Biochemist: The target is a YolD-like family protein, with this sequence: MPQQYVDIKRQIETQDYFYMPALSDEQIIEINVKLHHYSCMPSSCTIIYHNDHQLHEIDCVIEKIDEFNQEVQVRTCYNHEKLLLNFKFIVEIL

The starting design is a 74-residue minibinder: QNPPKLPPGEIGIPIFLDGERVFDLTDYGVPVFAEDVSEAERERFRKFFRNERSRRRLQRLARELIAAARAKLQ

Where do they meet?

Structural biologist: Mostly along a helical stretch of the target from Asp25 to Cys40. It offers acidic Asp25, Glu26 and Glu30, hydrophobic Ile28, Ile29 and Val33, and then His36 and His37. The binder covers it with two strands and two helices, and its first strand also reaches target Asn32, Glu67 and Gln70. All structures and binding effects here are computed predictions, not experimental measurements.

Biochemist: Each trial makes a substitution in the best binder so far, the parent. What happens with Phe45 to Tyr, in the first helix?

Structural biologist: It comes out behind in the prediction. Phe45 rests against target Asp25 and Ile29, whereas the variant cannot be placed reliably. The added hydroxyl may be costly to bury there.

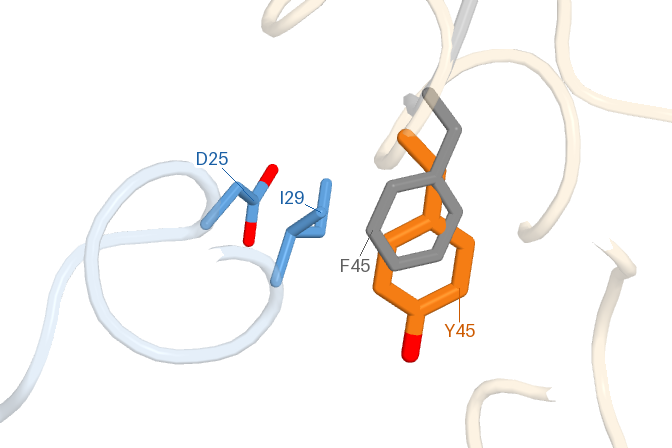
Phe45 to Tyr, overlaid on the parent's pose, with the old side chain gray, the new one orange, and target Asp25 and Ile29 blue. The close-ups each come from a single predicted structure, whose polar contacts are dashed; the description keeps to bonds found in a majority of the models.

Biochemist: And Arg44 to Met, next door?

Structural biologist: Predicted binding is reduced. Arg44 lies against target Asp25 and forms a salt bridge with it. Methionine is long but uncharged, so it cannot keep that bridge, though its own position is uncertain.

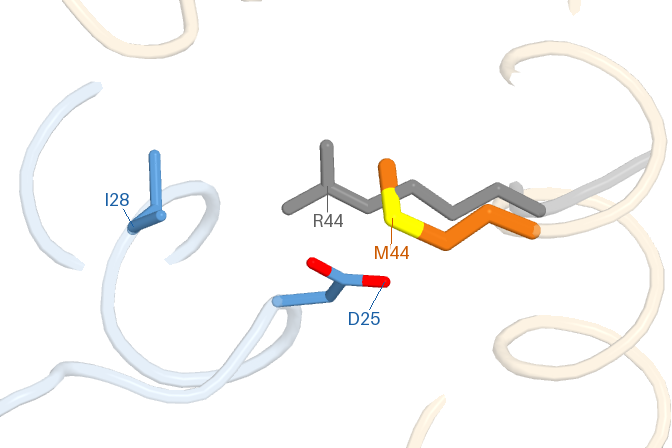
Arg44 to Met, overlaid on the parent's pose, with target Asp25 and Ile28.

Biochemist: What about the binder's Leu25 to Ile, in the second strand?

Structural biologist: It is inferior by the score. The leucine only grazes target Val33, and the variant has no dependable placement, so the contacts do not explain the loss.

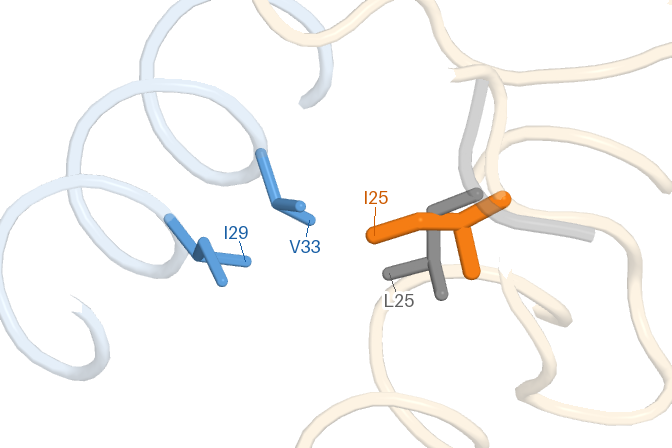
Binder Leu25 to Ile, with target Ile29 and Val33.

Biochemist: Back in the first helix, how does Arg44 to Ser fare?

Structural biologist: It falls behind in the prediction. Serine has neither the reach nor the charge that arginine offers target Asp25. That is a plausible cause, but the new complex is too uncertain to confirm it.

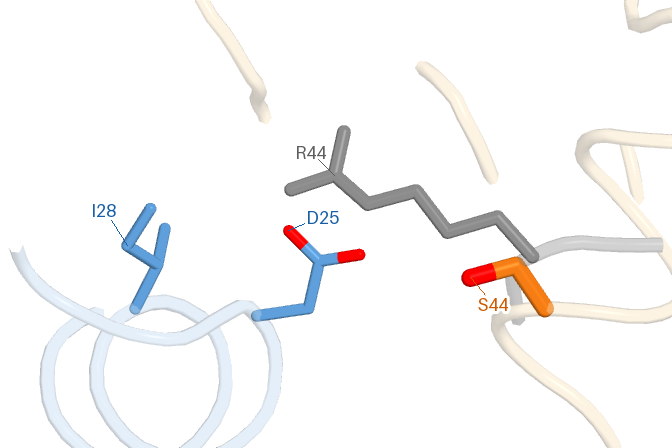
Arg44 to Ser, with target Asp25 and Ile28.

Biochemist: And Phe49 to Tyr, further along that helix?

Structural biologist: The modelled interface deteriorates, leaving no well-defined binding arrangement. Phe49 sits against target Ile29, whose hydrocarbon side chain would offer a tyrosine hydroxyl no hydrogen-bonding partner.

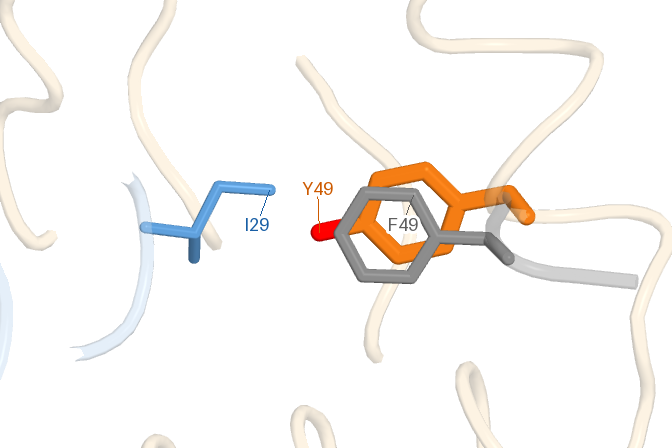
Phe49 to Tyr, with target Ile29.

Biochemist: What does Arg44 to Gln do?

Structural biologist: It reduces predicted binding, and the variant's contacts are unclear. Glutamine can donate hydrogen bonds but is neutral. Since methionine and serine also lose, this parent probably benefits from a positive charge near target Asp25.

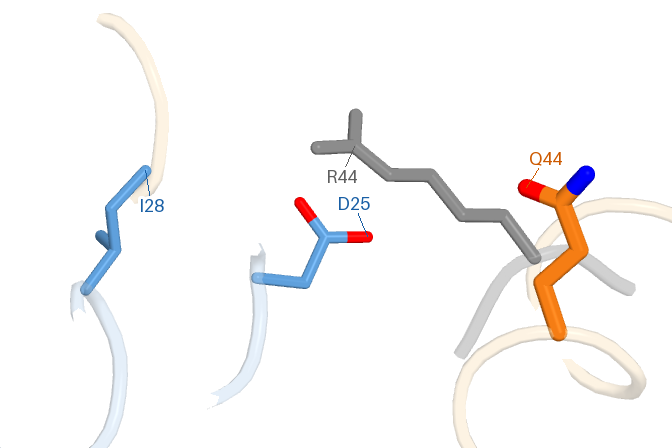
Arg44 to Gln, with target Asp25 and Ile28.

Biochemist: How about Ser54 to Gln, in the second helix?

Structural biologist: That comes out behind in the prediction. Ser54 just brushes target Glu26. A longer side chain might crowd the spot, but without a trustworthy model of the variant that is a guess.

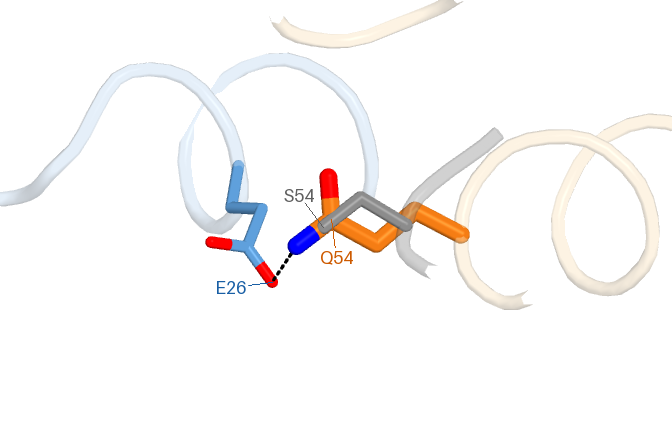
Ser54 to Gln, with target Glu26.

Biochemist: And Phe16 to Leu, in the first strand?

Structural biologist: By the score, it is inferior. Phe16 makes a backbone hydrogen bond to target Asn32 and lies against target Glu67 and Gln70. The variant's placement is unresolved. Leucine could make the same backbone bond, so the missing flat ring may be what matters.

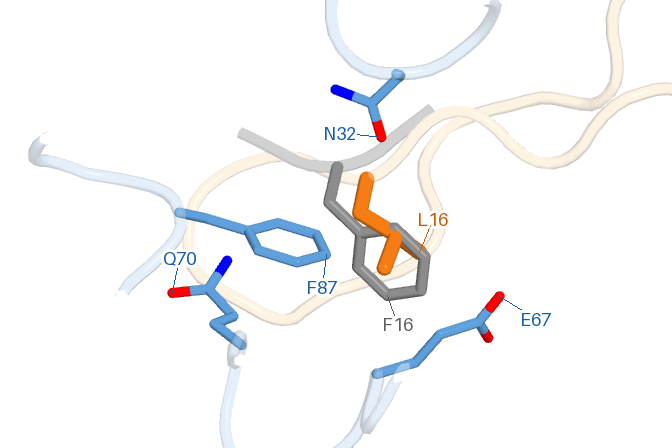
Phe16 to Leu, with target Asn32, Glu67, Gln70 and Phe87.

Biochemist: What about Leu65 to Val, in the second helix?

Structural biologist: Predicted binding is greatly improved, and this becomes the parent. Leucine touches target His36, His37 and Cys40, while valine keeps only the histidines. Elsewhere, binder Arg44 stops leaning on target Asp25. Added contact therefore cannot explain the gain. A shorter side chain may let the helix settle more comfortably against the target.

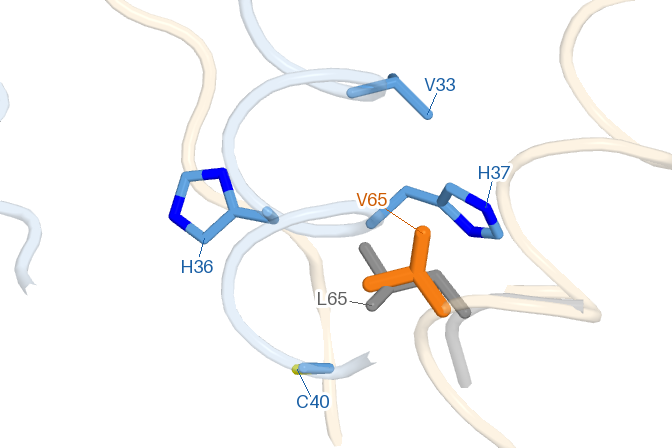
Leu65 to Val, with target Val33, His36, His37 and Cys40.

Biochemist: With Val65 in place, how does Leu17 to Lys fare in the first strand?

Structural biologist: It comes out ahead in the prediction and is carried forward. Lysine preserves leucine's contact with target Ile28 and adds a salt bridge to target Asp25. A hydrocarbon stem with a charged tip seems well suited to a hydrophobic residue beside an acid. Binder Phe16 also gains contact with target Phe87.

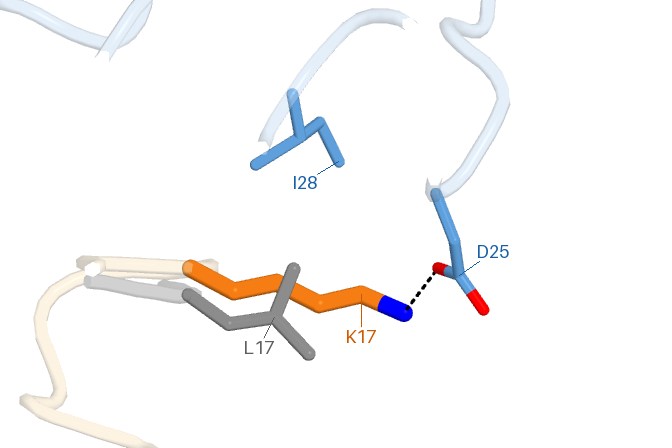
Leu17 to Lys, with target Asp25 and Ile28.

Biochemist: And Val65 to Ala?

Structural biologist: The modelled interface improves, so Ala65 joins Lys17 in the parent. Alanine gives up target His36 but still meets His37. Binder Leu61 shifts from target Val33 to Glu30, and binder Lys72 now lies against target Cys40. This fits a preference for little bulk at position 65, although alanine's greater tendency to form helices could also contribute.

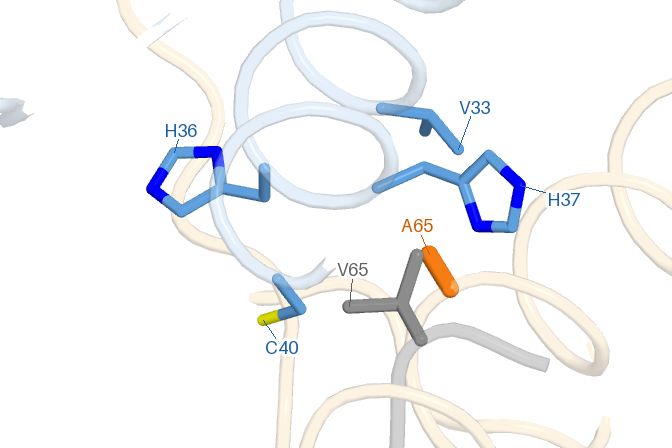
Val65 to Ala, with target Val33, His36, His37 and Cys40.

Biochemist: What happens with Phe16 to His?

Structural biologist: Predicted binding is essentially unchanged, and the parent keeps phenylalanine. Histidine retains the backbone hydrogen bond to target Asn32 and the contacts with target Glu67, Gln70 and Phe87. Set beside the leucine result, this suggests that a flat ring is the useful feature, though those trials have different parents.

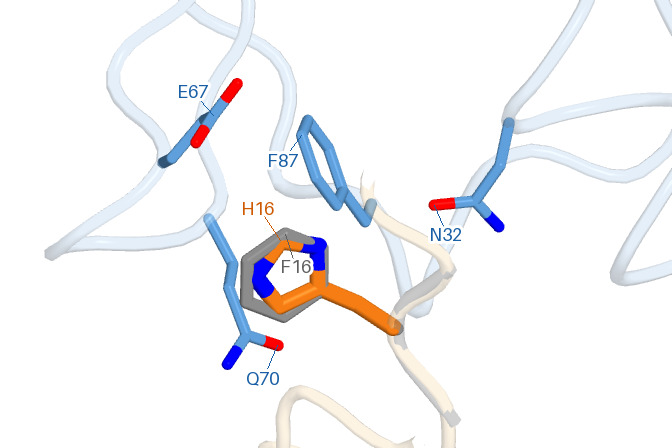
Phe16 to His, with target Asn32, Glu67, Gln70 and Phe87.

Biochemist: How about Leu61 to Val, in the second helix?

Structural biologist: It is inferior by the score. Leucine rests against target Glu30, whereas valine meets target Val33. That exchange alone does not explain the result. Valine's shorter reach, or its branching close to the helical backbone, may be the cost.

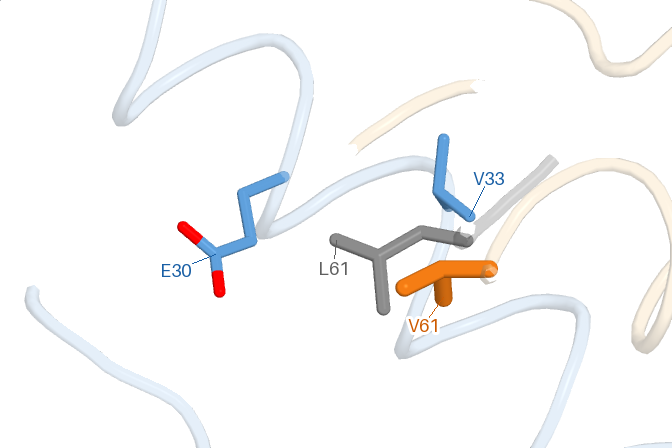
Leu61 to Val, with target Glu30 and Val33.

Biochemist: And Phe48 to Ile, in the first helix?

Structural biologist: That is superior by the score and becomes the parent. Phenylalanine contacts target Glu26 and Ile29, while isoleucine contacts target Asp25 and Glu26. A more compact hydrophobic side chain may fit better here. The gain comes despite losing a backbone hydrogen bond from binder Gly19 to target Gln70 and a salt bridge from binder Arg21 to target Glu67.

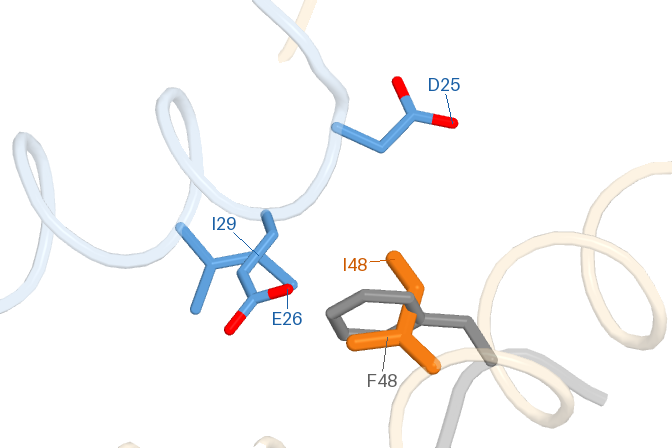
Phe48 to Ile, with target Asp25, Glu26 and Ile29.

Biochemist: What does Ala62 to Tyr do in the second helix?

Structural biologist: Predicted binding is reduced. Both residues only skim target Val33, so the large ring adds no real packing against the target. The contacts give no clear reason for the decline.

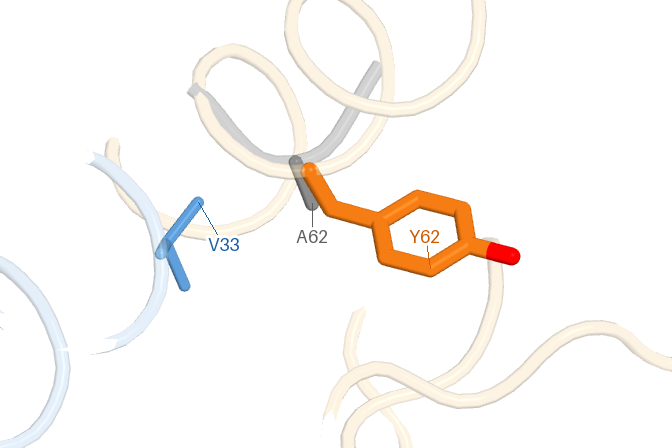
Ala62 to Tyr, with target Val33.

Biochemist: And Ala65 to Lys?

Structural biologist: It comes out behind in the prediction. Lysine trades target His37 for His36 and Cys40, and hydrogen-bonds to target Ser39. Binder Gly19 regains its backbone bond to target Gln70. Meanwhile, binder Leu61 moves from target Glu30 to Val33 and His37, and binder Lys72 loses its packing against target Cys40. That largely reverses the shifts seen with alanine, suggesting that a long side chain here disturbs how the helix sits, even while making contacts of its own.

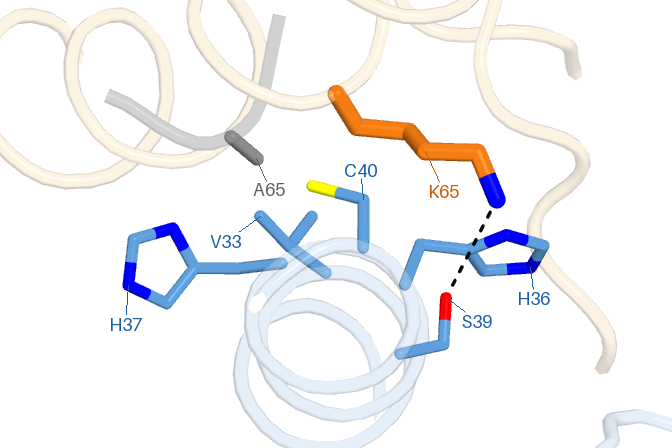
Ala65 to Lys, with target Val33, His36, His37, Ser39 and Cys40.

Biochemist: How does Ile48 to Gly fare?

Structural biologist: The modelled interface deteriorates. Isoleucine's contacts with target Asp25 and Glu26 vanish, and glycine makes no consistent replacement. Binder Gly19 recovers its backbone bond to target Gln70, and binder Arg44 its salt bridge to target Asp25, but these do not compensate. Position 48 seems to need some bulk, and glycine may also loosen the helix.

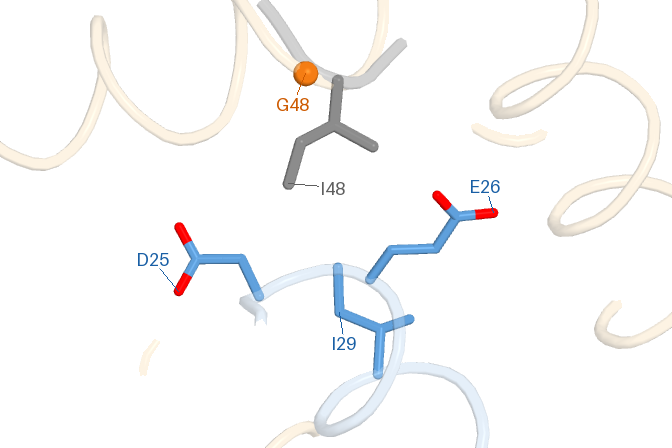
Ile48 to Gly, with target Asp25, Glu26 and Ile29.

Biochemist: What about Lys72 to Thr, in the second helix?

Structural biologist: It is about level in the prediction, so lysine stays. Both residues touch target Cys40, but threonine lacks lysine's hydrogen bond to the backbone of target Ser39. That bond apparently contributes little.

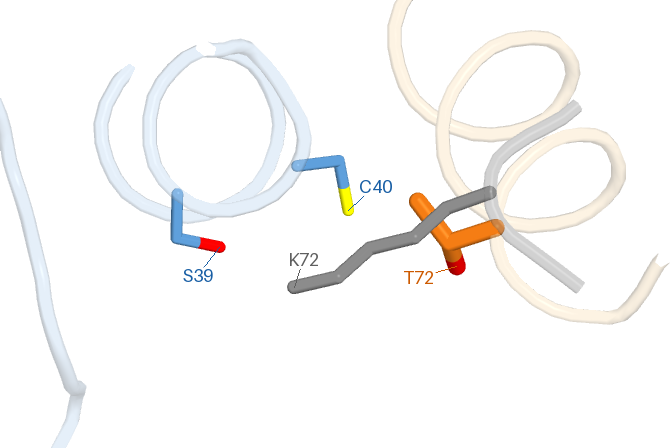
Lys72 to Thr, with target Ser39 and Cys40.

Biochemist: Which design ranks highest overall?

Structural biologist: The one combining Leu17 to Lys, Phe48 to Ile and Leu65 to Ala. It comes out far ahead of the start in the prediction, and its interface is modelled with confidence. Its sequence is: QNPPKLPPGEIGIPIFKDGERVFDLTDYGVPVFAEDVSEAERERFRKIFRNERSRRRLQRLAREAIAAARAKLQ

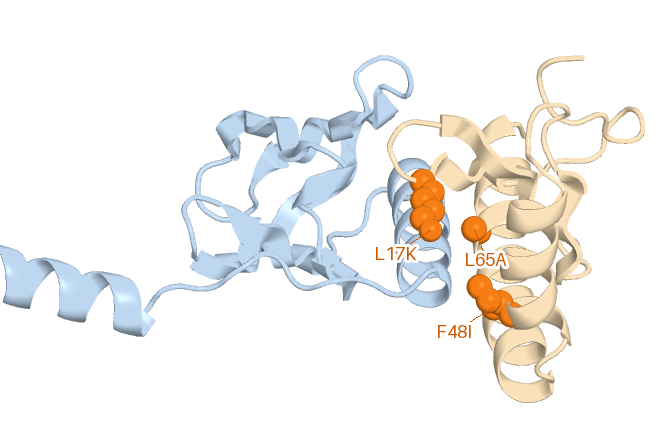
The whole final complex, with the target pale blue, the binder pale orange, and the substituted binder side chains Lys17, Ile48 and Ala65 as orange spheres.

Biochemist: So what does this target want from a binder?

Structural biologist: The predictions favor a hydrophobic cover over target Ile29, supplied by binder Ile15, Phe23, Phe45, Phe49 and Leu58, with binder Ile13 and Pro14 extending it to target His36. They also favor a flat ring, phenylalanine or histidine, at binder position 16, where a backbone hydrogen bond reaches target Asn32.

Around that core, the preferred design answers the target's acids with charged or polar groups. Binder Lys17 pairs with target Asp25, binder Arg57 pairs with target Glu30, and binder Ser54 hydrogen-bonds to target Glu26. Size matters too: the predictions favor a small residue at binder position 65, facing target His37, a medium hydrophobic one at 48, and leucine over valine at 61. Position 72 accepts lysine or threonine.

On the binder, they argue against long side chains at 65, glycine at 48 and tyrosine at 62. In the starting design at least, they also disfavor tyrosine at 45 or 49, a neutral residue at 44, leucine at 16, isoleucine at 25 and glutamine at 54, though the structural reasons are less certain. Overall, the predictions favor side chains that fit their place over those that simply touch more of the target.